The target is a plasmid stabilization system protein from Flavobacteriales.

Target sequence: MIIWNKRAENSLDKITNYIGKHFSQKEEDVFVIQVLETLTAIAEFPKAYPETKLLKGARKAVIHPHSTLFYRIDSKKKIRLLLFWDNRNNPRKLK

Starting nanobody, numbered sequentially along the chain: DVQLVESGGGLVQPGGSLRLSCAASESISRNVLSAWYRQGPGEQRELVAVILRGGTIVYADSVKGRFTISRDNAKNMVYLLMSNLRPEDTAVYYCNRNNDPPWGQGTQVTVSS

Predicted complex (target, then binder):
């Protein structure tokens, strides 16, 4: 089961809006498919992506060269999406 | 708890049409994405269509041009209009919002002559 934090919801919206505004519809479609494929992979293999020191207890999945998903395994059956990160942003905003 | 209820499935002949509905017990104003998935006999659940709150819509290649996803935020509904149905579209169809809590029971679509 995948649970979305509000920060994850809002950050995905910001990234998809950015791609749609500054690139093409095709690039936005590809990104959305990559997000869903990543979520499917995490649901099937929660530990498939490496742990990160940037957020305690979190793992990071690089979805796109400019976009990373941070998530946490809360329990055997609960995966929590923490945020989608634009890799061009200042790491201090991860807090 | 938010509950999702799929409806509108049934038995149809090839070439037929169905409209699936997804009701939620709570407002979908927080929906980043709303999706339809399907699971055929002995198969893994697969994406059919997704609509993002920003208006982006993506379809699986197998349903492009035949299926239409839409939403009505005022009625808290998500729809899947299926046209020109084929036997390979036979599956249990599930809606999902934000990939949140357990999948519902789904609605069975059977396409058979």
């Amino acid at each position: 089961m995948i649970i979305w934090n509000k920060r994850a919801e809002n950050s995905l919206d910001k990234i998809t809006n950015y791609i749609g505004k500054h690139f093409s519809q095709k690039e936005e479609d590809v990104f959305v498919i990559q997000v869903l494929e990543t979520l499917t992979a995490i649901a099937e293999f929660p530990k498939a992506y490496p742990e990160t020191k940037l957020l305690k207890g979190a793992r990071k999945a690089v979805i796109h060269p400019h976009s990373t998903l941070f998530y946490r395994i809360d329990s055997k059956k609960k995966i929590r999406l923490l945020l989608f990160w634009d890799n061009r942003n200042n790491p201090r905003k991860l807090k | 708890d938010v509950q999702l209820v799929e409806s509108g499935g049934g038995l149809v002949q090839p070439g037929g049409s169905l409209r699936l509905s997804c009701a939620a017990s709570e407002s979908i104003s927080r929906n980043v994405l709303s999706a339809w998935y399907r699971q055929g006999p002995g198969e893994q659940r697969e994406l059919v269509a997704v609509i993002l709150r920003g208006g982006t819509i993506v379809y699986a290649d197998s349903v492009k041009g035949r299926f239409t996803i839409s939403r009505d935020n005022a009625k808290n509904m998500v729809y899947l209009l299926m046209s020109n149905l084929r036997p390979e579209d036979t599956a249990v169809y599930y809606c999902n919002r934000n990939n949140d809590p357990p999948w519902g029971q789904g609605t069975q679509v059977t396409v058979s002559s």

All structures and outcomes here are computed predictions, and none has been tested experimentally.

The first mutant is T56D/V58I, in the binder's CDR2. Thr56 hydrogen-bonds to target Glu28, and Val58 rests against target Asp29, Val32 and Ile33. The pair leaves the nanobody a roughly equal binder in the prediction, so the starting design remains the running best. Ile58 covers the same patch, Asp56 puts a negative charge beside Glu28 in place of the hydrogen bond, and binder Val50 loses touch with target Leu36. The larger aliphatic side chain might offset some repulsion, but the two effects cannot be separated.

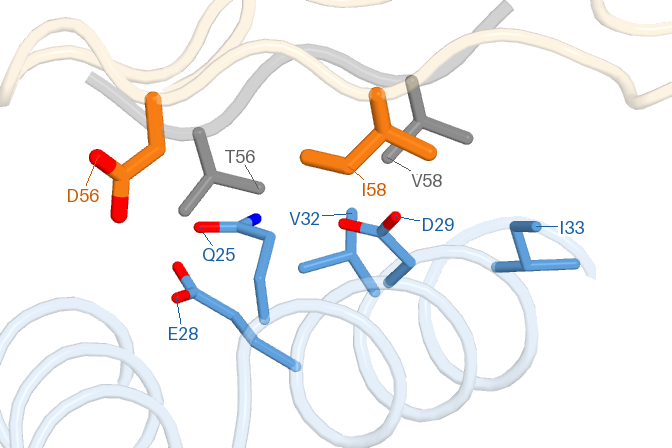
T56D/V58I near target Glu28, Asp29, Val32 and Ile33, with old side chains gray, new ones orange and target residues blue. These views use one predicted model apiece and draw its polar contacts as dashes; the text counts only contacts that most of the models share.

L52H/G54S also changes CDR2, where Leu52 lies against target Thr16 and Val32, and Gly54 grazes target Asp13. Per the model, this mutant probably impairs recognition severely. It cannot be placed reliably on the target, so there are no new contacts to read. A polar ring may fit poorly where leucine sat, or serine may constrain the loop.

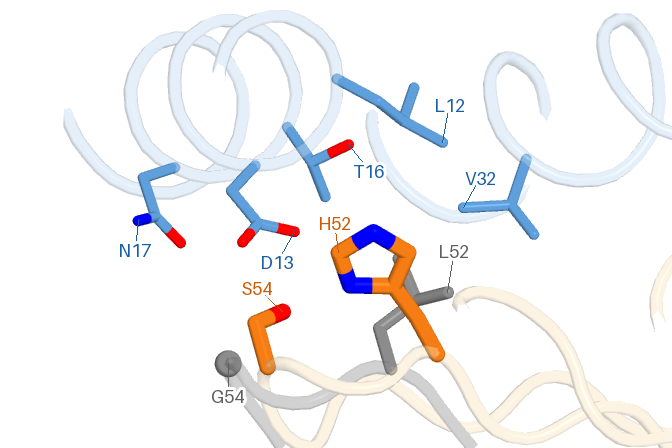
L52H/G54S with target Asp13, Thr16 and Val32.

L52T/P101A replaces the same leucine along with CDR3 Pro101, which has no consistent target contact. Introducing these swaps leaves predicted affinity about unchanged, and neither is kept. The binder shifts its position: Thr52 hydrogen-bonds to target Asp29 and touches Ile33, while Ala101 meets target Met1 and pairs backbone to backbone with Ile2. Binder Leu33 leaves target Trp4, and binder Arg53 loses its salt bridge to target Asp13. This looks like an even trade between two sets of contacts.

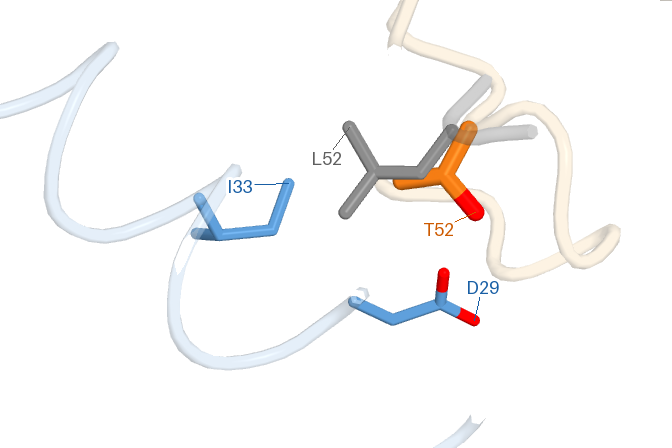
L52T with target Asp29 and Ile33, the old binder overlaid on the new pose.

V32Y/V50E replaces binder Val32 in CDR1, which touches target Glu9, and Val50 in CDR2, which touches target Leu36. If both swaps are made, the nanobody is expected to bind worse. No dependable bound arrangement emerges. A carboxylate against leucine is a plausible cost, though the bulky tyrosine could also be responsible.

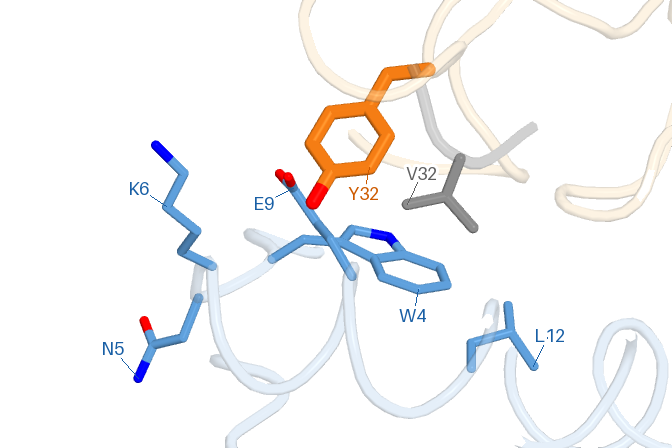
V32Y overlaid on the earlier pose, with target Trp4, Lys6, Glu9 and Leu12.

N98D is a single swap in CDR3, where Asn98 sits against Trp4 on a target strand. The predicted outcome is a gain of affinity, and this becomes the running best. Asp98 has nearly the same shape and still sits against Trp4, so its contacts do not explain the gain.

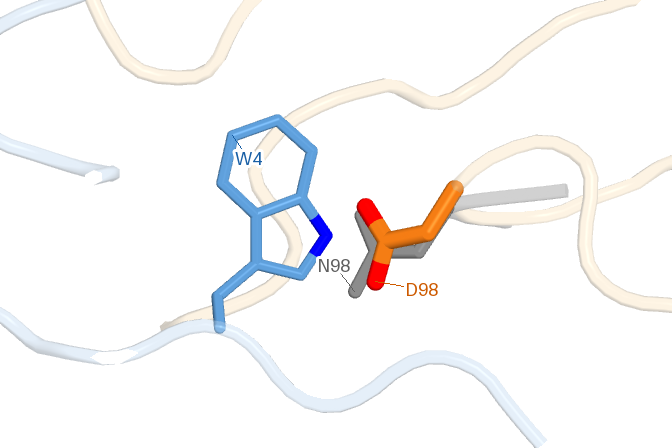
N98D beside target Trp4, the old binder overlaid on the new pose.

D98G/P101R removes that aspartate side chain and replaces binder Pro101, which now contacts target Ala43. The prediction: no real change in binding, so the running best stands. Gly98 hydrogen-bonds to target Trp4 through its backbone, Arg101 finds no lasting partner, and binder Asp100 loses its bond to the backbone of target Ile2. The new hydrogen bond may make up for the losses.

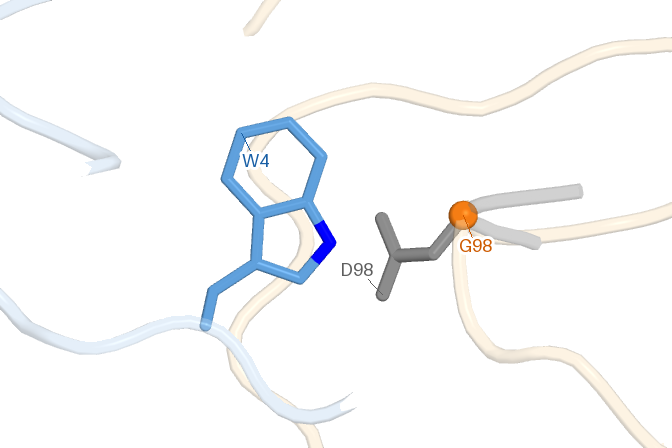
D98G beside target Trp4.

V32I enlarges binder Val32, which lies against target Trp4 and Glu9. It leaves the nanobody an equally good binder as modelled, and is not carried forward. Ile32 keeps both partners, and binder Asn99 picks up packing against target Leu36. There seems to be room for an extra carbon, but little reward for it.

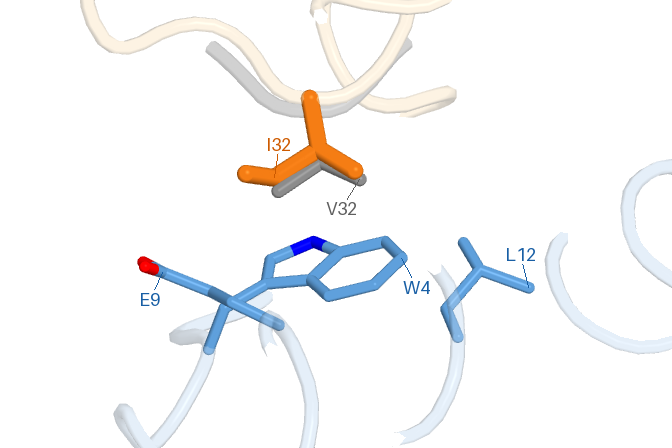
V32I with target Trp4, Glu9 and Leu12.

L33P changes the neighboring CDR1 residue, Leu33, which nestles against target Trp4 and Leu36. Per the model, it probably impairs recognition by a large margin. The complex no longer takes on a trustworthy structure. Proline lacks both leucine's reach and a backbone NH, so it likely gives up hydrophobic packing and may distort the loop as well.

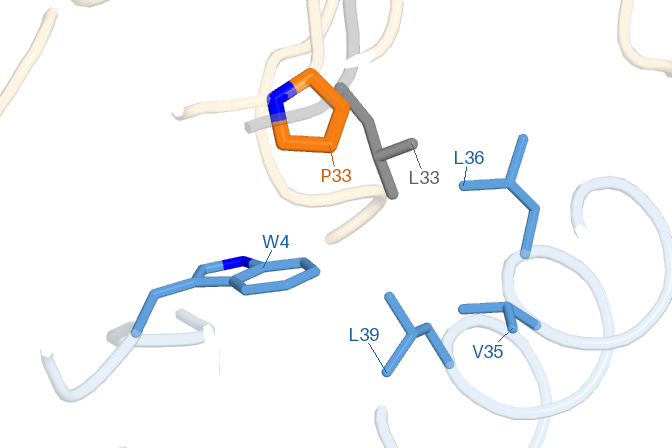
L33P with target Trp4, Val35, Leu36 and Leu39.

D98I puts a branched hydrophobic residue in place of binder Asp98, next to target Trp4. Introducing it decreases predicted affinity. Ile98 contacts target Ile2 and Leu39 instead of the tryptophan. Binder Asn99 loses its hydrogen bond to the backbone of target Leu36, and binder Pro101 comes away from target Ala43. The new packing apparently does not repay leaving Trp4 and disturbing the rest of CDR3.

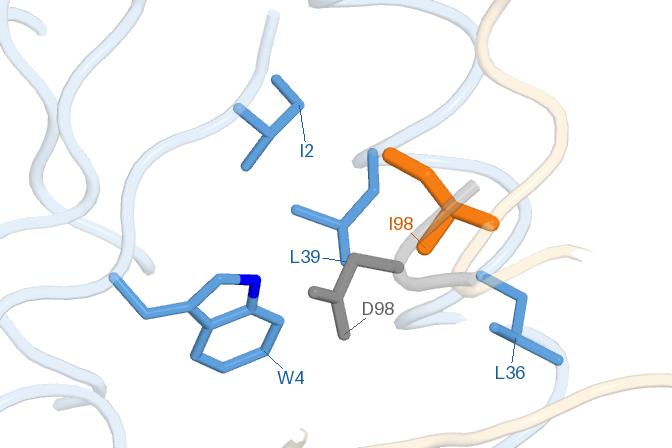
D98I with target Ile2, Trp4, Leu36 and Leu39.

L33F/G54S alters binder Leu33, on target Trp4 and Leu36, and binder Gly54, just within reach of target Asp13. If these swaps are made, the nanobody is predicted to bind worse. Phe33 keeps leucine's partners and adds target Leu39, while Ser54 only brushes target Asp13 and Asn17. Packing is lost between binder Arg53, Asp100 and Pro101 and target Glu9, Ile2 and Ala43, respectively. Those losses may outweigh what the ring adds.

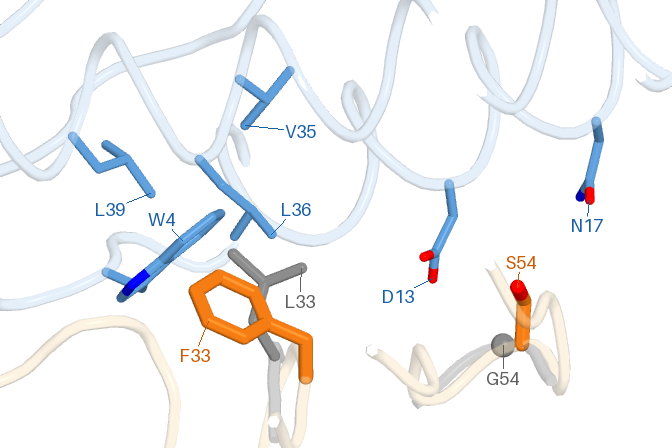
L33F/G54S with target Trp4, Asp13, Asn17, Leu36 and Leu39.

V58N puts an amide where binder Val58 meets target Asp29, Val32 and Ile33. The predicted outcome is a large loss of affinity. The model finds no convincing placement for this mutant. Since isoleucine is tolerated here alongside T56D, the likely explanation is that this stretch of target helix needs a nonpolar partner. Asparagine would shed water there with little in return.

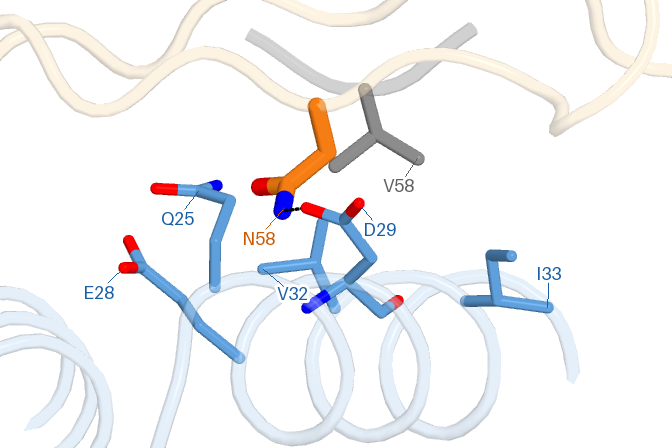
V58N with target Asp29, Val32 and Ile33.

L33F/D100N again replaces the leucine on target Trp4 and Leu36, together with binder Asp100, which touches target Met1 and Ile2 and bonds to the Ile2 backbone. The computed result: about the same binding, and neither swap is kept. Phe33 again reaches target Leu39, and Asn100 retains the backbone bond, although CDR3 loses contacts with target Met1, Trp4, Leu36 and Ala43. Phenylalanine can evidently be accommodated. That casts some suspicion on G54S in the earlier pairing, without isolating it.

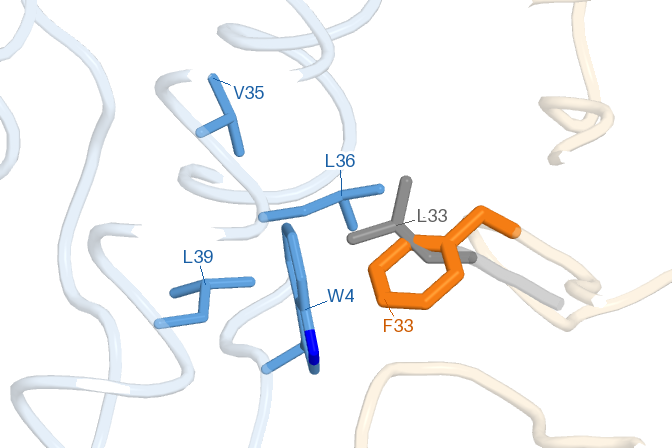
L33F with target Trp4, Val35, Leu36 and Leu39.

V50L/V58A enlarges binder Val50, on target Leu36, and shrinks binder Val58, on target Asp29, Val32 and Ile33. The pair leaves the nanobody a far weaker binder in the prediction. Ala58 no longer reaches target Val32, which Leu50 now touches. Binder Arg53 loses its salt bridge to target Asp13 and ends up near the like charge of target Lys6, and some CDR3 contacts go too. Redistributing bulk may seat the binder badly on the helix, though either swap could dominate.

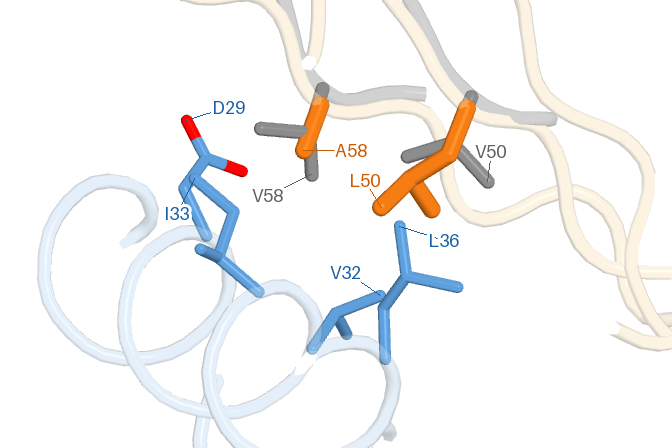
V50L/V58A with target Asp29, Val32, Ile33 and Leu36.

T56K/N99G replaces binder Thr56, hydrogen-bonded to target Glu28, and binder Asn99, hydrogen-bonded to target Thr40 and the Leu36 backbone. Per the model, it probably enhances recognition, and both swaps join N98D in the running best. Lys56 forms salt bridges with target Glu28 and Asp29 and lies along target Val32. Gly99 makes only glancing contact, while binder Asp98 gains target Ile2 and the bridge from binder Arg53 to target Asp13 disappears. Lysine's length and charge plausibly suit the acidic patch, but glycine may also help CDR3 settle.

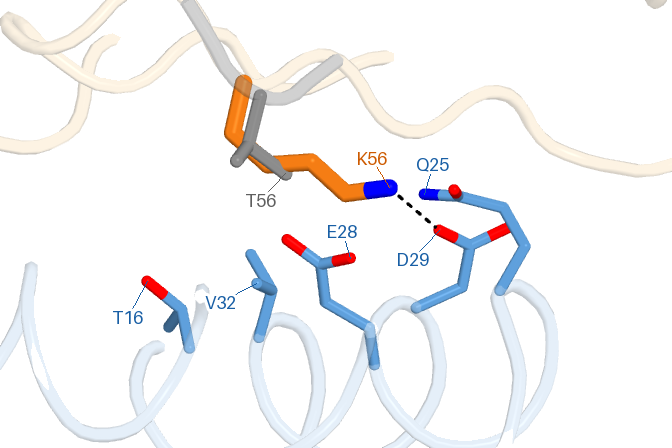
T56K with target Glu28, Asp29 and Val32.

G54R/P101Q changes binder Gly54, currently without a stable partner, and Pro101, which only skims target Ala43. Introducing the pair increases predicted affinity, making this the running best. Arg54 bridges target Asp13 and Glu28 and hydrogen-bonds to Thr16, whereas Gln101 hardly engages target Ala43 and Glu44. Binder Arg30 takes over from Arg53 in pairing with target Glu9, and binder Lys56 trades its contact with target Val32 for a hydrogen bond to Gln25. Arginine's reach into the acidic surface is an attractive explanation, though it is not tested alone.

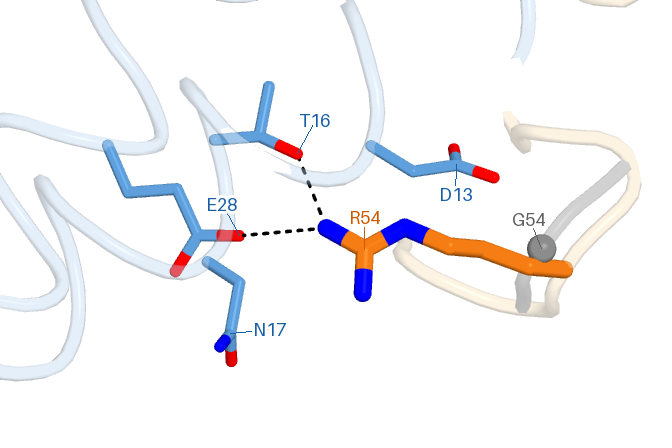
G54R with target Asp13, Thr16 and Glu28.

L33M gives a more flexible side chain to binder Leu33, now against target Trp4, Val35 and Leu36. If it is made, the nanobody is expected to bind about equally well, so leucine stays. Met33 keeps those partners and adds target Val32, which binder Leu52 releases. Target Glu9 switches back to binder Arg53, and binder Lys56 loses its bond to target Gln25. The hydrophobic patch seems to accept several sizeable nonpolar shapes.

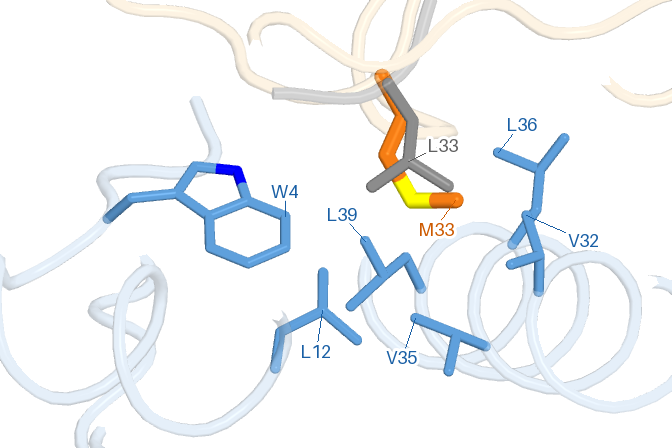
L33M with target Trp4, Val32, Val35 and Leu36.

R53K/K56Y replaces binder Arg53, only loosely touching target Glu9, and Lys56, which bonds to target Gln25 and bridges Glu28 and Asp29. The predicted outcome is essentially no change in affinity, and the running best holds. Lys53 pairs with Glu9 at the expense of binder Arg30. Tyr56 lies on target Glu28 and Val32 and hydrogen-bonds to Asp29 and the Gln25 backbone. Packing and hydrogen bonds can apparently stand in for salt bridges here.

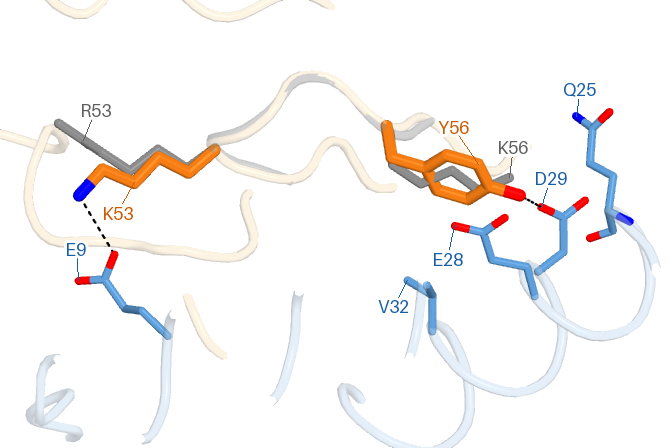
R53K/K56Y with target Glu9, Gln25, Glu28, Asp29 and Val32.

The overall best design carries G54R/T56K/N98D/N99G/P101Q. It is predicted to bind far better than the start, with a confidently modelled interface.

Final sequence: DVQLVESGGGLVQPGGSLRLSCAASESISRNVLSAWYRQGPGEQRELVAVILRRGKIVYADSVKGRFTISRDNAKNMVYLLMSNLRPEDTAVYYCNRDGDQPWGQGTQVTVSS

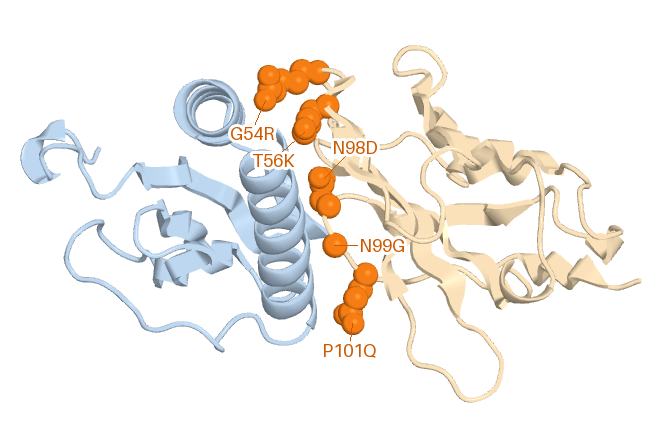
The whole final complex, with the target pale blue, the binder pale orange and side chains that differ from the start as orange spheres.

For this target, the predictions favor a nonpolar center covering its Trp4 and the helix face bearing Val32, Ile33, Val35 and Leu36. Binder Val32, Leu33, Val50, Leu52 and Val58 supply it, helped by framework Tyr37 and Leu47. Binder position 33 suits leucine or methionine, and accepts phenylalanine in one pairing. Positions 32 and 58 suit valine or isoleucine, with no evident benefit from extra bulk.

Beside that center, the predictions favor long CDR2 side chains that can reach target Asp13, Glu28 and Asp29: arginine at 54 and lysine at 56, with tyrosine at 56 comparable alongside R53K. A basic residue at binder position 30 or 53 can serve target Glu9. In CDR3, aspartate at 98 against target Trp4 is the only improvement isolated by a single swap, and aspartate or asparagine at 100 holds the backbone of target Ile2. Binder Gly99 and Gln101 arrive in favorable pairs but make little contact themselves.

The swaps most clearly disfavored are proline at binder position 33, asparagine at 58 and isoleucine at 98. The predictions also argue against L52H/G54S, V50L/V58A, V32Y/V50E and L33F/G54S as combinations, each of which alters part of the nonpolar center.